# Fitting an antibody to a DUF1830 protein

An arginine reaches out from a strand of our target, a DUF1830 domain-containing protein from Cyanophyceae. The binder facing it is an antibody Fv.

Target: MTQTLDSLPSNQSGKILCGYFNATSQIQIARIANVPNCYLERVIFPGQRILFEAPPDAQLEIHTGTKVCAILSDNILCDRLRIN

Starting design: VH: EVQLVESGGGLVQPGGSLRLSCAASGFNLNIFDINWVRQAPGKGLEWVGEIDSIGGITTTHYAESVKGRFTISRDDSKNSLYLQMNSLKTEDTAVYYCARTDPWTFIYVSEEWRKDPWGQGTTVTVSS VL: DIVMTQTPLSLSVTPGQPASISCKSSQSLVKYEDINWLNWVLQKPGQSPQRLIYEATNRDSGVPDRFSGSGSGTDFTLKISRVEAEDVGVYYCMQHLSLVTFGQGTKLEIK

Structure prediction before any mutation:
């Protein structure tokens, strides 16, 4: 029943190629949850560059935090992450 | 279509200079690592150098055998990169390829974006 | 410097028989938990190199399923389950974790 969090449906129109780079020394959790056909949740290590497809109106949430909890530290429109 | 095309090879005397070009199409050079790789006659592949860009910061790295003699540069307006080769030696004789390497971790990306193309190669001969 | 060592350096294989190529790195190629920064590259006679396998195990588009990559860390293997005439060429393992380094290459021939 449950889809993996980093699965994208095939055949989605209007997606763009996006890149994100964790330039910090902290582990981050990157998440997309604001659009119905694009869901992503992934640990992004310091120095890691990730490449993903998303609609331009999707928002990439960046969560950072303590060992106890992560908090939202940035919210980036995916159109601003466009590589192509 | 993602492609790399080299040009500028030729015959040059030892101590001479030559500039190779690598034209990219189908992607922006400034978000990937582009490598120059060479292959001497009858030999294996040897890495020559790379140009890397993250967030507008461009860095270059070179194999020890060419450091100080070769320079990689990029012209974003032509979506092209160059290998300036100075003080050429006979051991620099090779076919020179440009090749894209992917510094990215793919998170559910269509196959068309995961290609790492190699050019067709351009031949440099250093002899008298 | 990450040193890549391939064995064997040459293979002569009867069509339809399997082939196996080993690649060992001088240090682990794992980064970001479980990603191996290793590619397998084929150079067919008279052609430029082309990537076959990325991240140690993933076939590129258009690569037949008779090719498989395995291994992790420092030890990697490329297998061809049934060698065909079109498979001739030189196979290189390539690391791109720290700069780029190639193995010596393995020449595959049909006997």

Structures and outcomes alike are computed, not measured: each effect comes from comparing predicted interfaces. Numbering runs sequentially along each chain, without an antibody numbering scheme.

At the start, that arginine, target R49, forms salt bridges with heavy-chain D33 and D52. The heavy-chain CDR-H3 loop pairs backbone to backbone with target R49 and L51, while light-chain CDR-L1 lies against target F45.

## 1. Heavy-chain W104E with light-chain Y32T/I35L

Q: Is this variant predicted to bind less or more avidly than the start?

A: Far less avidly. Heavy-chain W104 normally covers target G19, R49, I50, L51 and I83, and light-chain Y32 rests on target F45 and Q48, which light-chain I35 only grazes. The variant has no reliable pose. Losing two aromatic rings is a plausible cause, though no edit is isolated.

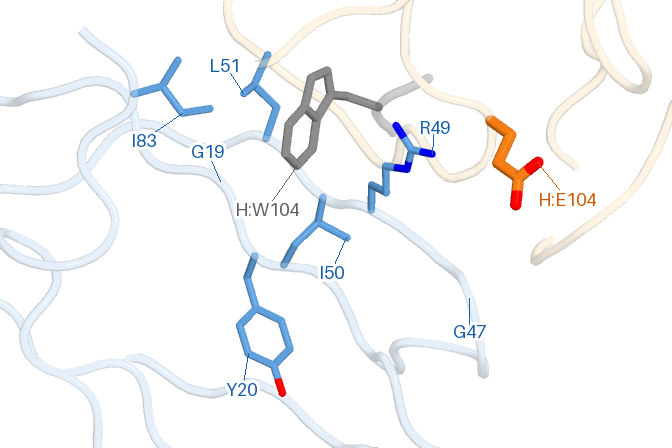
Heavy-chain W104E overlaid on the earlier pose near target R49, L51 and I83, with the old side chain gray, the new orange and target residues blue. Dashes in these pictures mark polar contacts in a single prediction; some don't hold up in repeat predictions, and the text doesn't count them.

## 2. Heavy-chain I107F/S110K/W113V

Q: Any binding penalty from these CDR-H3 edits?

A: None is predicted, and no bonus either. Heavy-chain F107 loses target L40 but keeps R42, I50 and the backbone hydrogen bond to L51. Heavy-chain K110 retains a backbone bond to target E53, and heavy-chain V113 still touches target L17. Side-chain bonds to E53 disappear, so the surviving backbone bonds may matter more. We stay with the start.

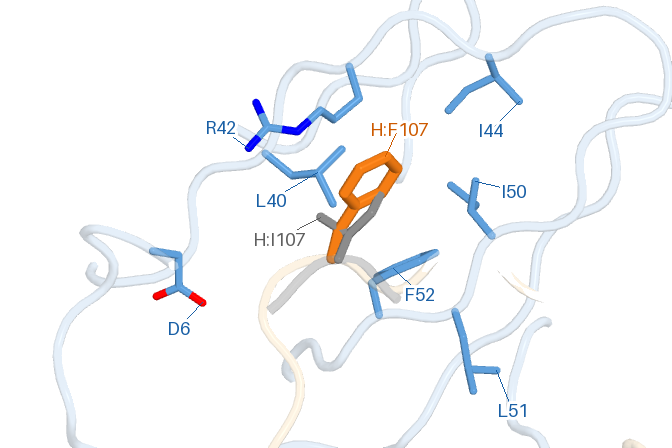
Heavy-chain I107F beside target L40, R42 and I50.

## 3. Heavy-chain N28W/I31F

Q: What's the verdict on these CDR-H1 edits?

A: Neutral, with predicted binding about unchanged. Before and after, heavy-chain position 28 skims target I83 and position 31 leans on it. The larger rings find no new partners and are not kept.

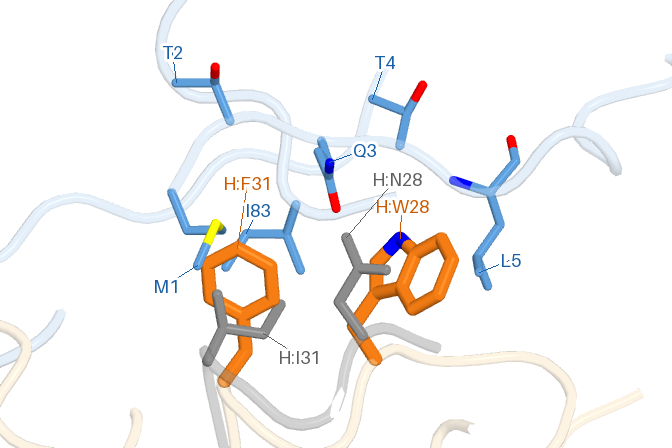
Heavy-chain N28W/I31F with target I83 and M1 through L5.

## 4. Heavy-chain P103R/F106D/Y108R

Q: Does this CDR-H3 trio reduce affinity for the target?

A: No, it raises predicted affinity, making this the best design so far. Yet heavy-chain positions 103 and 106 loosen their hold on target R49 and L51, respectively. Heavy-chain R108 brushes target E53, where the tyrosine also brushed D6 and S7. These contacts don't explain the gain, and no single edit can claim it.

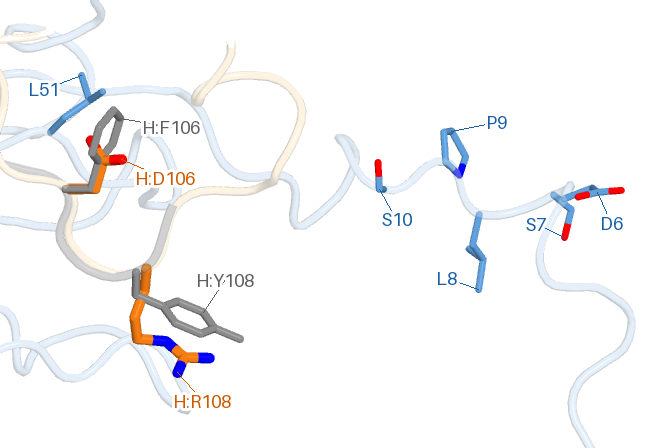
Heavy-chain F106D/Y108R with target D6 through S10 and L51.

## 5. Heavy-chain D33N

Q: Is D33N an improvement over the best design so far?

A: No, modelled binding is on par, and the aspartate stays. The neutral amide gives up a CDR-H1 salt bridge to target R49, while heavy-chain R103 settles against that arginine. The bridge seems dispensable, or the new packing compensates.

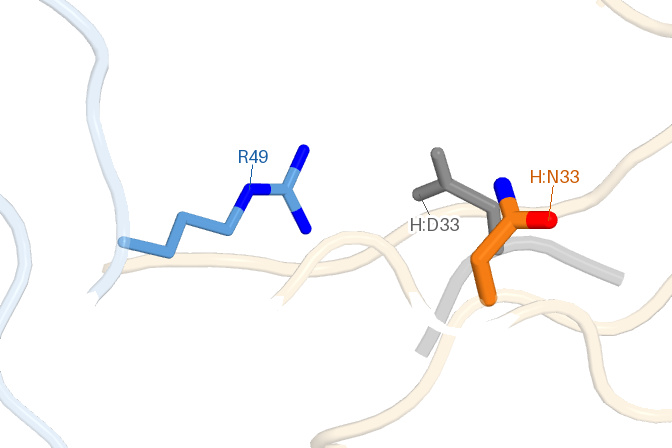
Heavy-chain D33N beside target R49.

## 6. Heavy-chain R103E/W113Y with light-chain E33Y

Q: If these edits were adopted, would they be worth keeping?

A: No, predicted binding declines sharply. Beforehand, heavy-chain R103 grazes target R49, heavy-chain W113 sits on target L17, and light-chain E33 meets target F45. Charge and shape change together, and without a dependable pose the cause remains open.

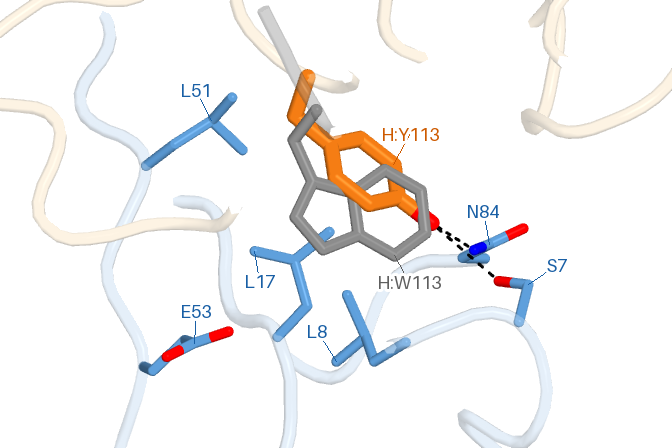
Heavy-chain W113Y near target L17, E53 and N84.

## 7. Light-chain Y32Q

Q: Does Y32Q bind less or more avidly than the best design so far?

A: Far less avidly, by prediction. The CDR-L1 tyrosine lies across target F45, G47 and Q48 and hydrogen-bonds to the G47 backbone. With glutamine, the binder cannot be placed confidently. Glutamine can also donate a hydrogen bond, which suggests that this patch needs the tyrosine's broad, rigid ring.

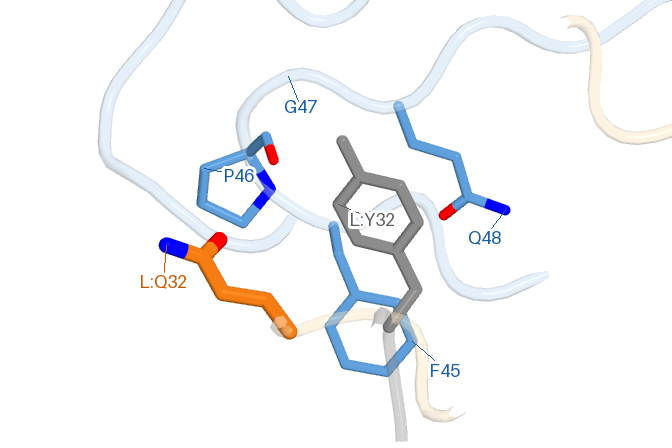
Light-chain Y32Q with target F45, P46, G47 and Q48.

## 8. Heavy-chain G55L/I107L with light-chain Y32E

Q: Any binding penalty from this combination?

A: Yes, a large predicted penalty. Heavy-chain G55 in CDR-H2 starts at the fringe of target F21, and heavy-chain I107 against target L40, R42 and I50. The new contacts are too uncertain to read. Removing light-chain Y32 could be enough, given variant 7, although the leucines may contribute.

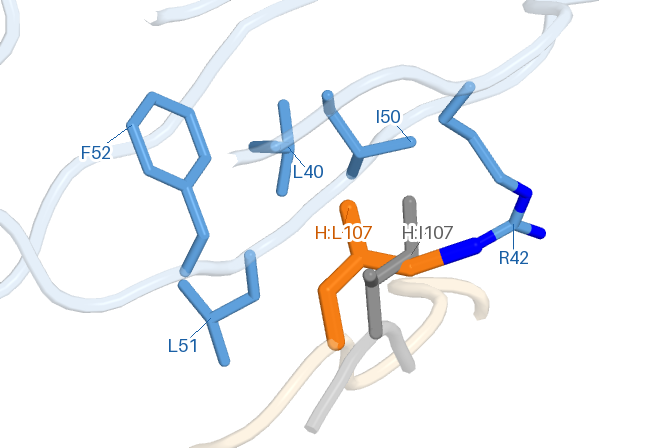
Heavy-chain I107L among target L40, R42 and I50.

## 9. Heavy-chain D106N

Q: What's the verdict on D106N?

A: Favourable: computed binding improves, and the edit is carried forward. Both side chains only skim target L51. Next door, heavy-chain T105 gains packing against target Q48 but loses a hydrogen bond to the R49 backbone. Asparagine keeps the shape while dropping the charge, so aspartate may have been a burden within the otherwise helpful variant 4.

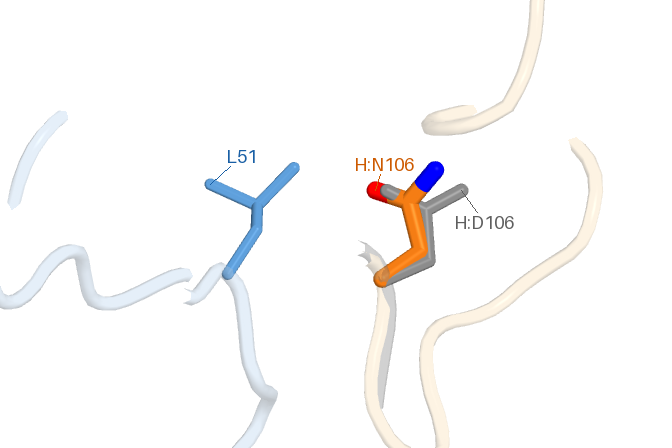
Heavy-chain D106N next to target L51.

## 10. Heavy-chain I107N

Q: Does I107N reduce the binder's affinity?

A: Yes, it reduces predicted affinity. Isoleucine nestles against target R42 and I50 and shares a backbone bond with L51; asparagine merely rests on L51. Heavy-chain T105 and N106 gain hydrogen bonds, but heavy-chain R108 and S110 lose theirs to target Y39 and E53. A hydrophobic side chain here probably helps keep the loop aligned, and I107 stays.

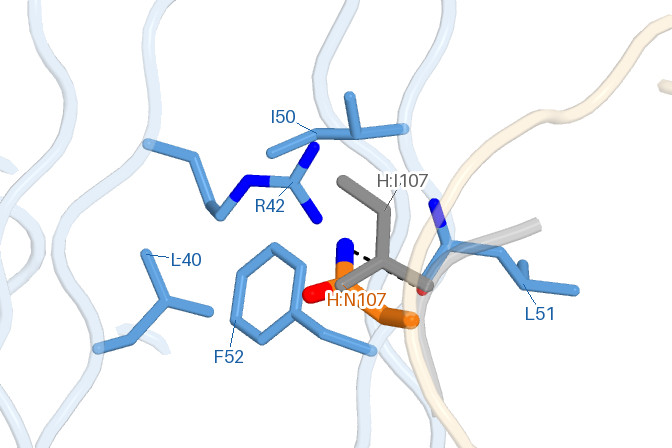
Heavy-chain I107N with target R42, I50 and L51.

## 11. Heavy-chain W113P with light-chain Y32V

Q: Is this variant an improvement over the best design so far?

A: No, it's a big step backward in modelled binding. The edits remove the tryptophan on target L17 and N84 and the tyrosine on target F45, G47 and Q48, and no trustworthy pose emerges. Proline may distort CDR-H3, but the missing tyrosine is again a likely culprit.

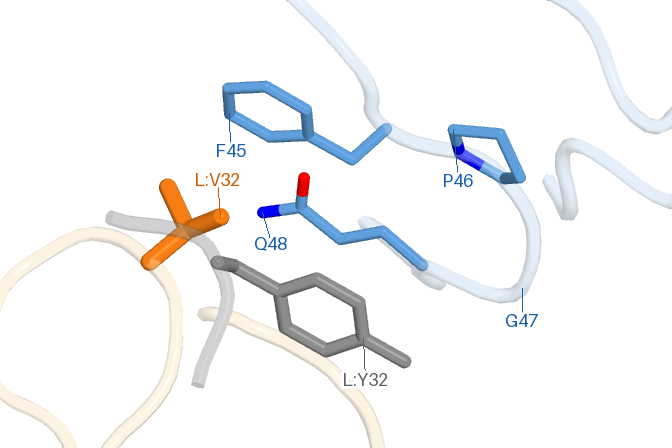
Light-chain Y32V beside target F45 through Q48.

## 12. Heavy-chain W104D/I107W/W113I

Q: Would these edits be worth keeping for binding?

A: No, expected binding falls steeply. Heavy-chain D104 gains a salt bridge to target R49 but loses G19 and I50. Heavy-chain W107 spreads onto further target residues, including A30, F52 and L60, while heavy-chain I113 keeps target L17 and loses N84.

Heavy-chain I54, T105 and R108 also shed contacts. A new salt bridge and wider packing apparently cannot offset a disturbed fit, though the blame cannot be divided among the edits.

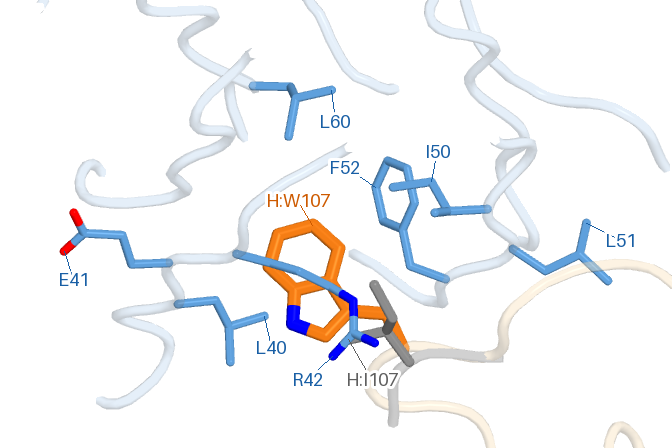
Heavy-chain I107W among target L40, E41, R42, I50, F52 and L60.

## 13. Heavy-chain V109W

Q: Does V109W bind less or more avidly than the best design so far?

A: Less avidly, the prediction says. Valine sits on target L51 and F52, whereas tryptophan meets target D6, L8 and E53. Heavy-chain T105 regains its bond to the target R49 backbone, but heavy-chain S110 loses its bonds to target E53. The ring seems too large for valine's place.

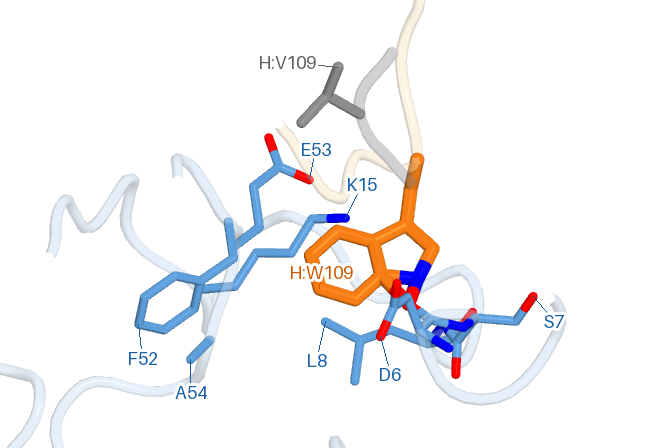
Heavy-chain V109W near target D6, L8, F52 and E53, with the old binder overlaid on the new pose.

## 14. Heavy-chain V109F

Q: Any binding penalty from V109F?

A: Yes, a severe computed penalty. Valine's seat on target L51 and F52 gives way to an uncertain pose. Both aromatics lose ground, suggesting a preference for something compact, though the contacts don't explain why the smaller ring fares worse. Valine stays.

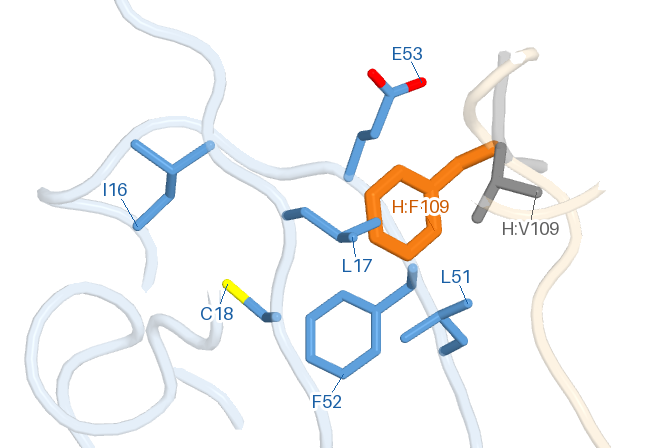
Heavy-chain V109F overlaid on the earlier pose, near target L17, L51 and F52.

## 15. Heavy-chain I31V

Q: What's the verdict on I31V?

A: Favourable, with stronger predicted binding, so it joins the best design so far. This CDR-H1 position touches target I83 both before and after. Valine is one carbon smaller and may fit more comfortably, but the contacts show no clear reason.

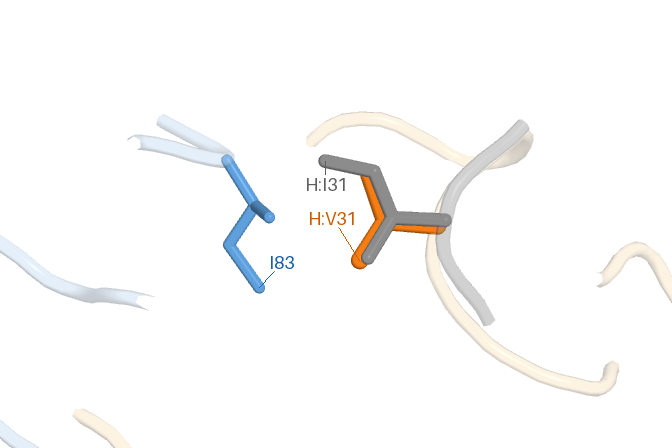
Heavy-chain I31V beside target I83.

## 16. Heavy-chain R108G/S110R

Q: Does this pair reduce affinity for the target?

A: No, it raises modelled affinity, and both edits are kept. Heavy-chain R110 preserves the backbone bond to target E53, replaces serine's side-chain hydrogen bond with a salt bridge, and reaches the target S10 backbone. Heavy-chain G108 gives up target Y39 and L40 and only brushes E53.

Elsewhere, heavy-chain F32, R103 and V109 gain packing on target I83, R49 and L17, respectively, while heavy-chain W113 leaves target N84. Charge pairing and a more flexible loop could both help; the edits are not tested separately.

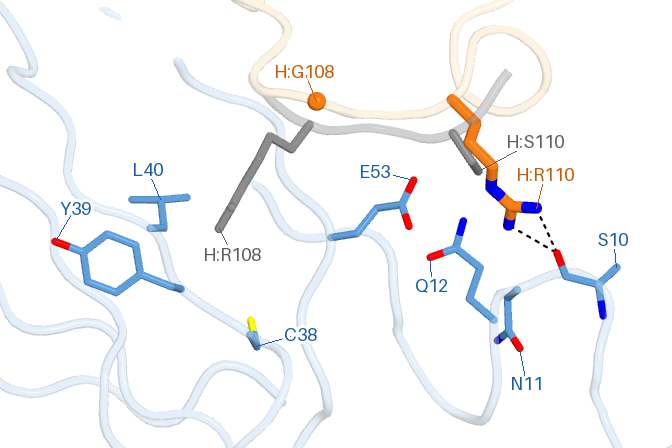
Heavy-chain R108G/S110R with target S10, Y39, L40 and E53.

## The overall best design

Variant 16 ranks highest, with predicted binding far better than the start. It carries heavy-chain I31V/P103R/F106N/Y108G/S110R and an unchanged light chain, and its interface is modelled with confidence.

Final design: VH: EVQLVESGGGLVQPGGSLRLSCAASGFNLNVFDINWVRQAPGKGLEWVGEIDSIGGITTTHYAESVKGRFTISRDDSKNSLYLQMNSLKTEDTAVYYCARTDRWTNIGVREEWRKDPWGQGTTVTVSS VL: DIVMTQTPLSLSVTPGQPASISCKSSQSLVKYEDINWLNWVLQKPGQSPQRLIYEATNRDSGVPDRFSGSGSGTDFTLKISRVEAEDVGVYYCMQHLSLVTFGQGTKLEIK

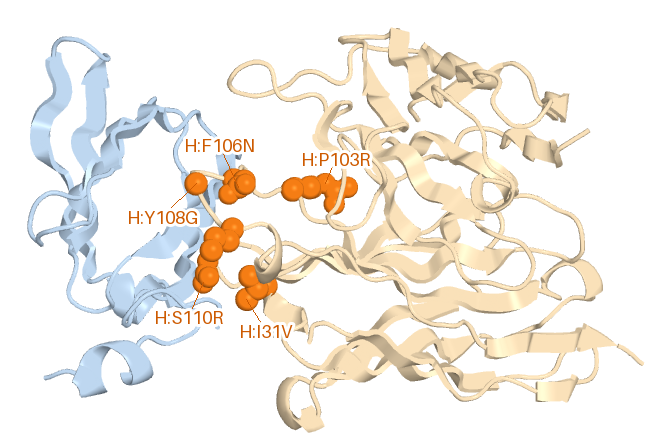
The whole final complex, with the target pale blue, the binder pale orange and side chains that differ from the start as orange spheres.

## What this target wants

The predictions favor a CDR-H3 that runs along the target's strand, with heavy-chain T105 bonding backbone to backbone with target R49 and L51, and heavy-chain I107 with L51. Around that pairing, they favor a hydrophobic residue at heavy-chain 107 and a compact valine at 109. Heavy-chain W104 spans a broad patch and looks worth preserving, although it is only ever replaced alongside other edits.

On the light chain, they favor Y32 against target F45, G47 and Q48. Every variant lacking it ranks far worse, including one with no other edit.

Around this core, the preferred heavy chain has a small hydrophobe at 31 and neutral asparagine over aspartate at 106. Arginine at 110, accompanied by glycine at 108, suits target E53. Target R49 keeps its salt bridge to heavy-chain D52, while the one from heavy-chain D33 appears optional.

The predictions argue against replacing light-chain Y32, putting a small polar residue at heavy-chain 107, or crowding heavy-chain 109 with an aromatic ring.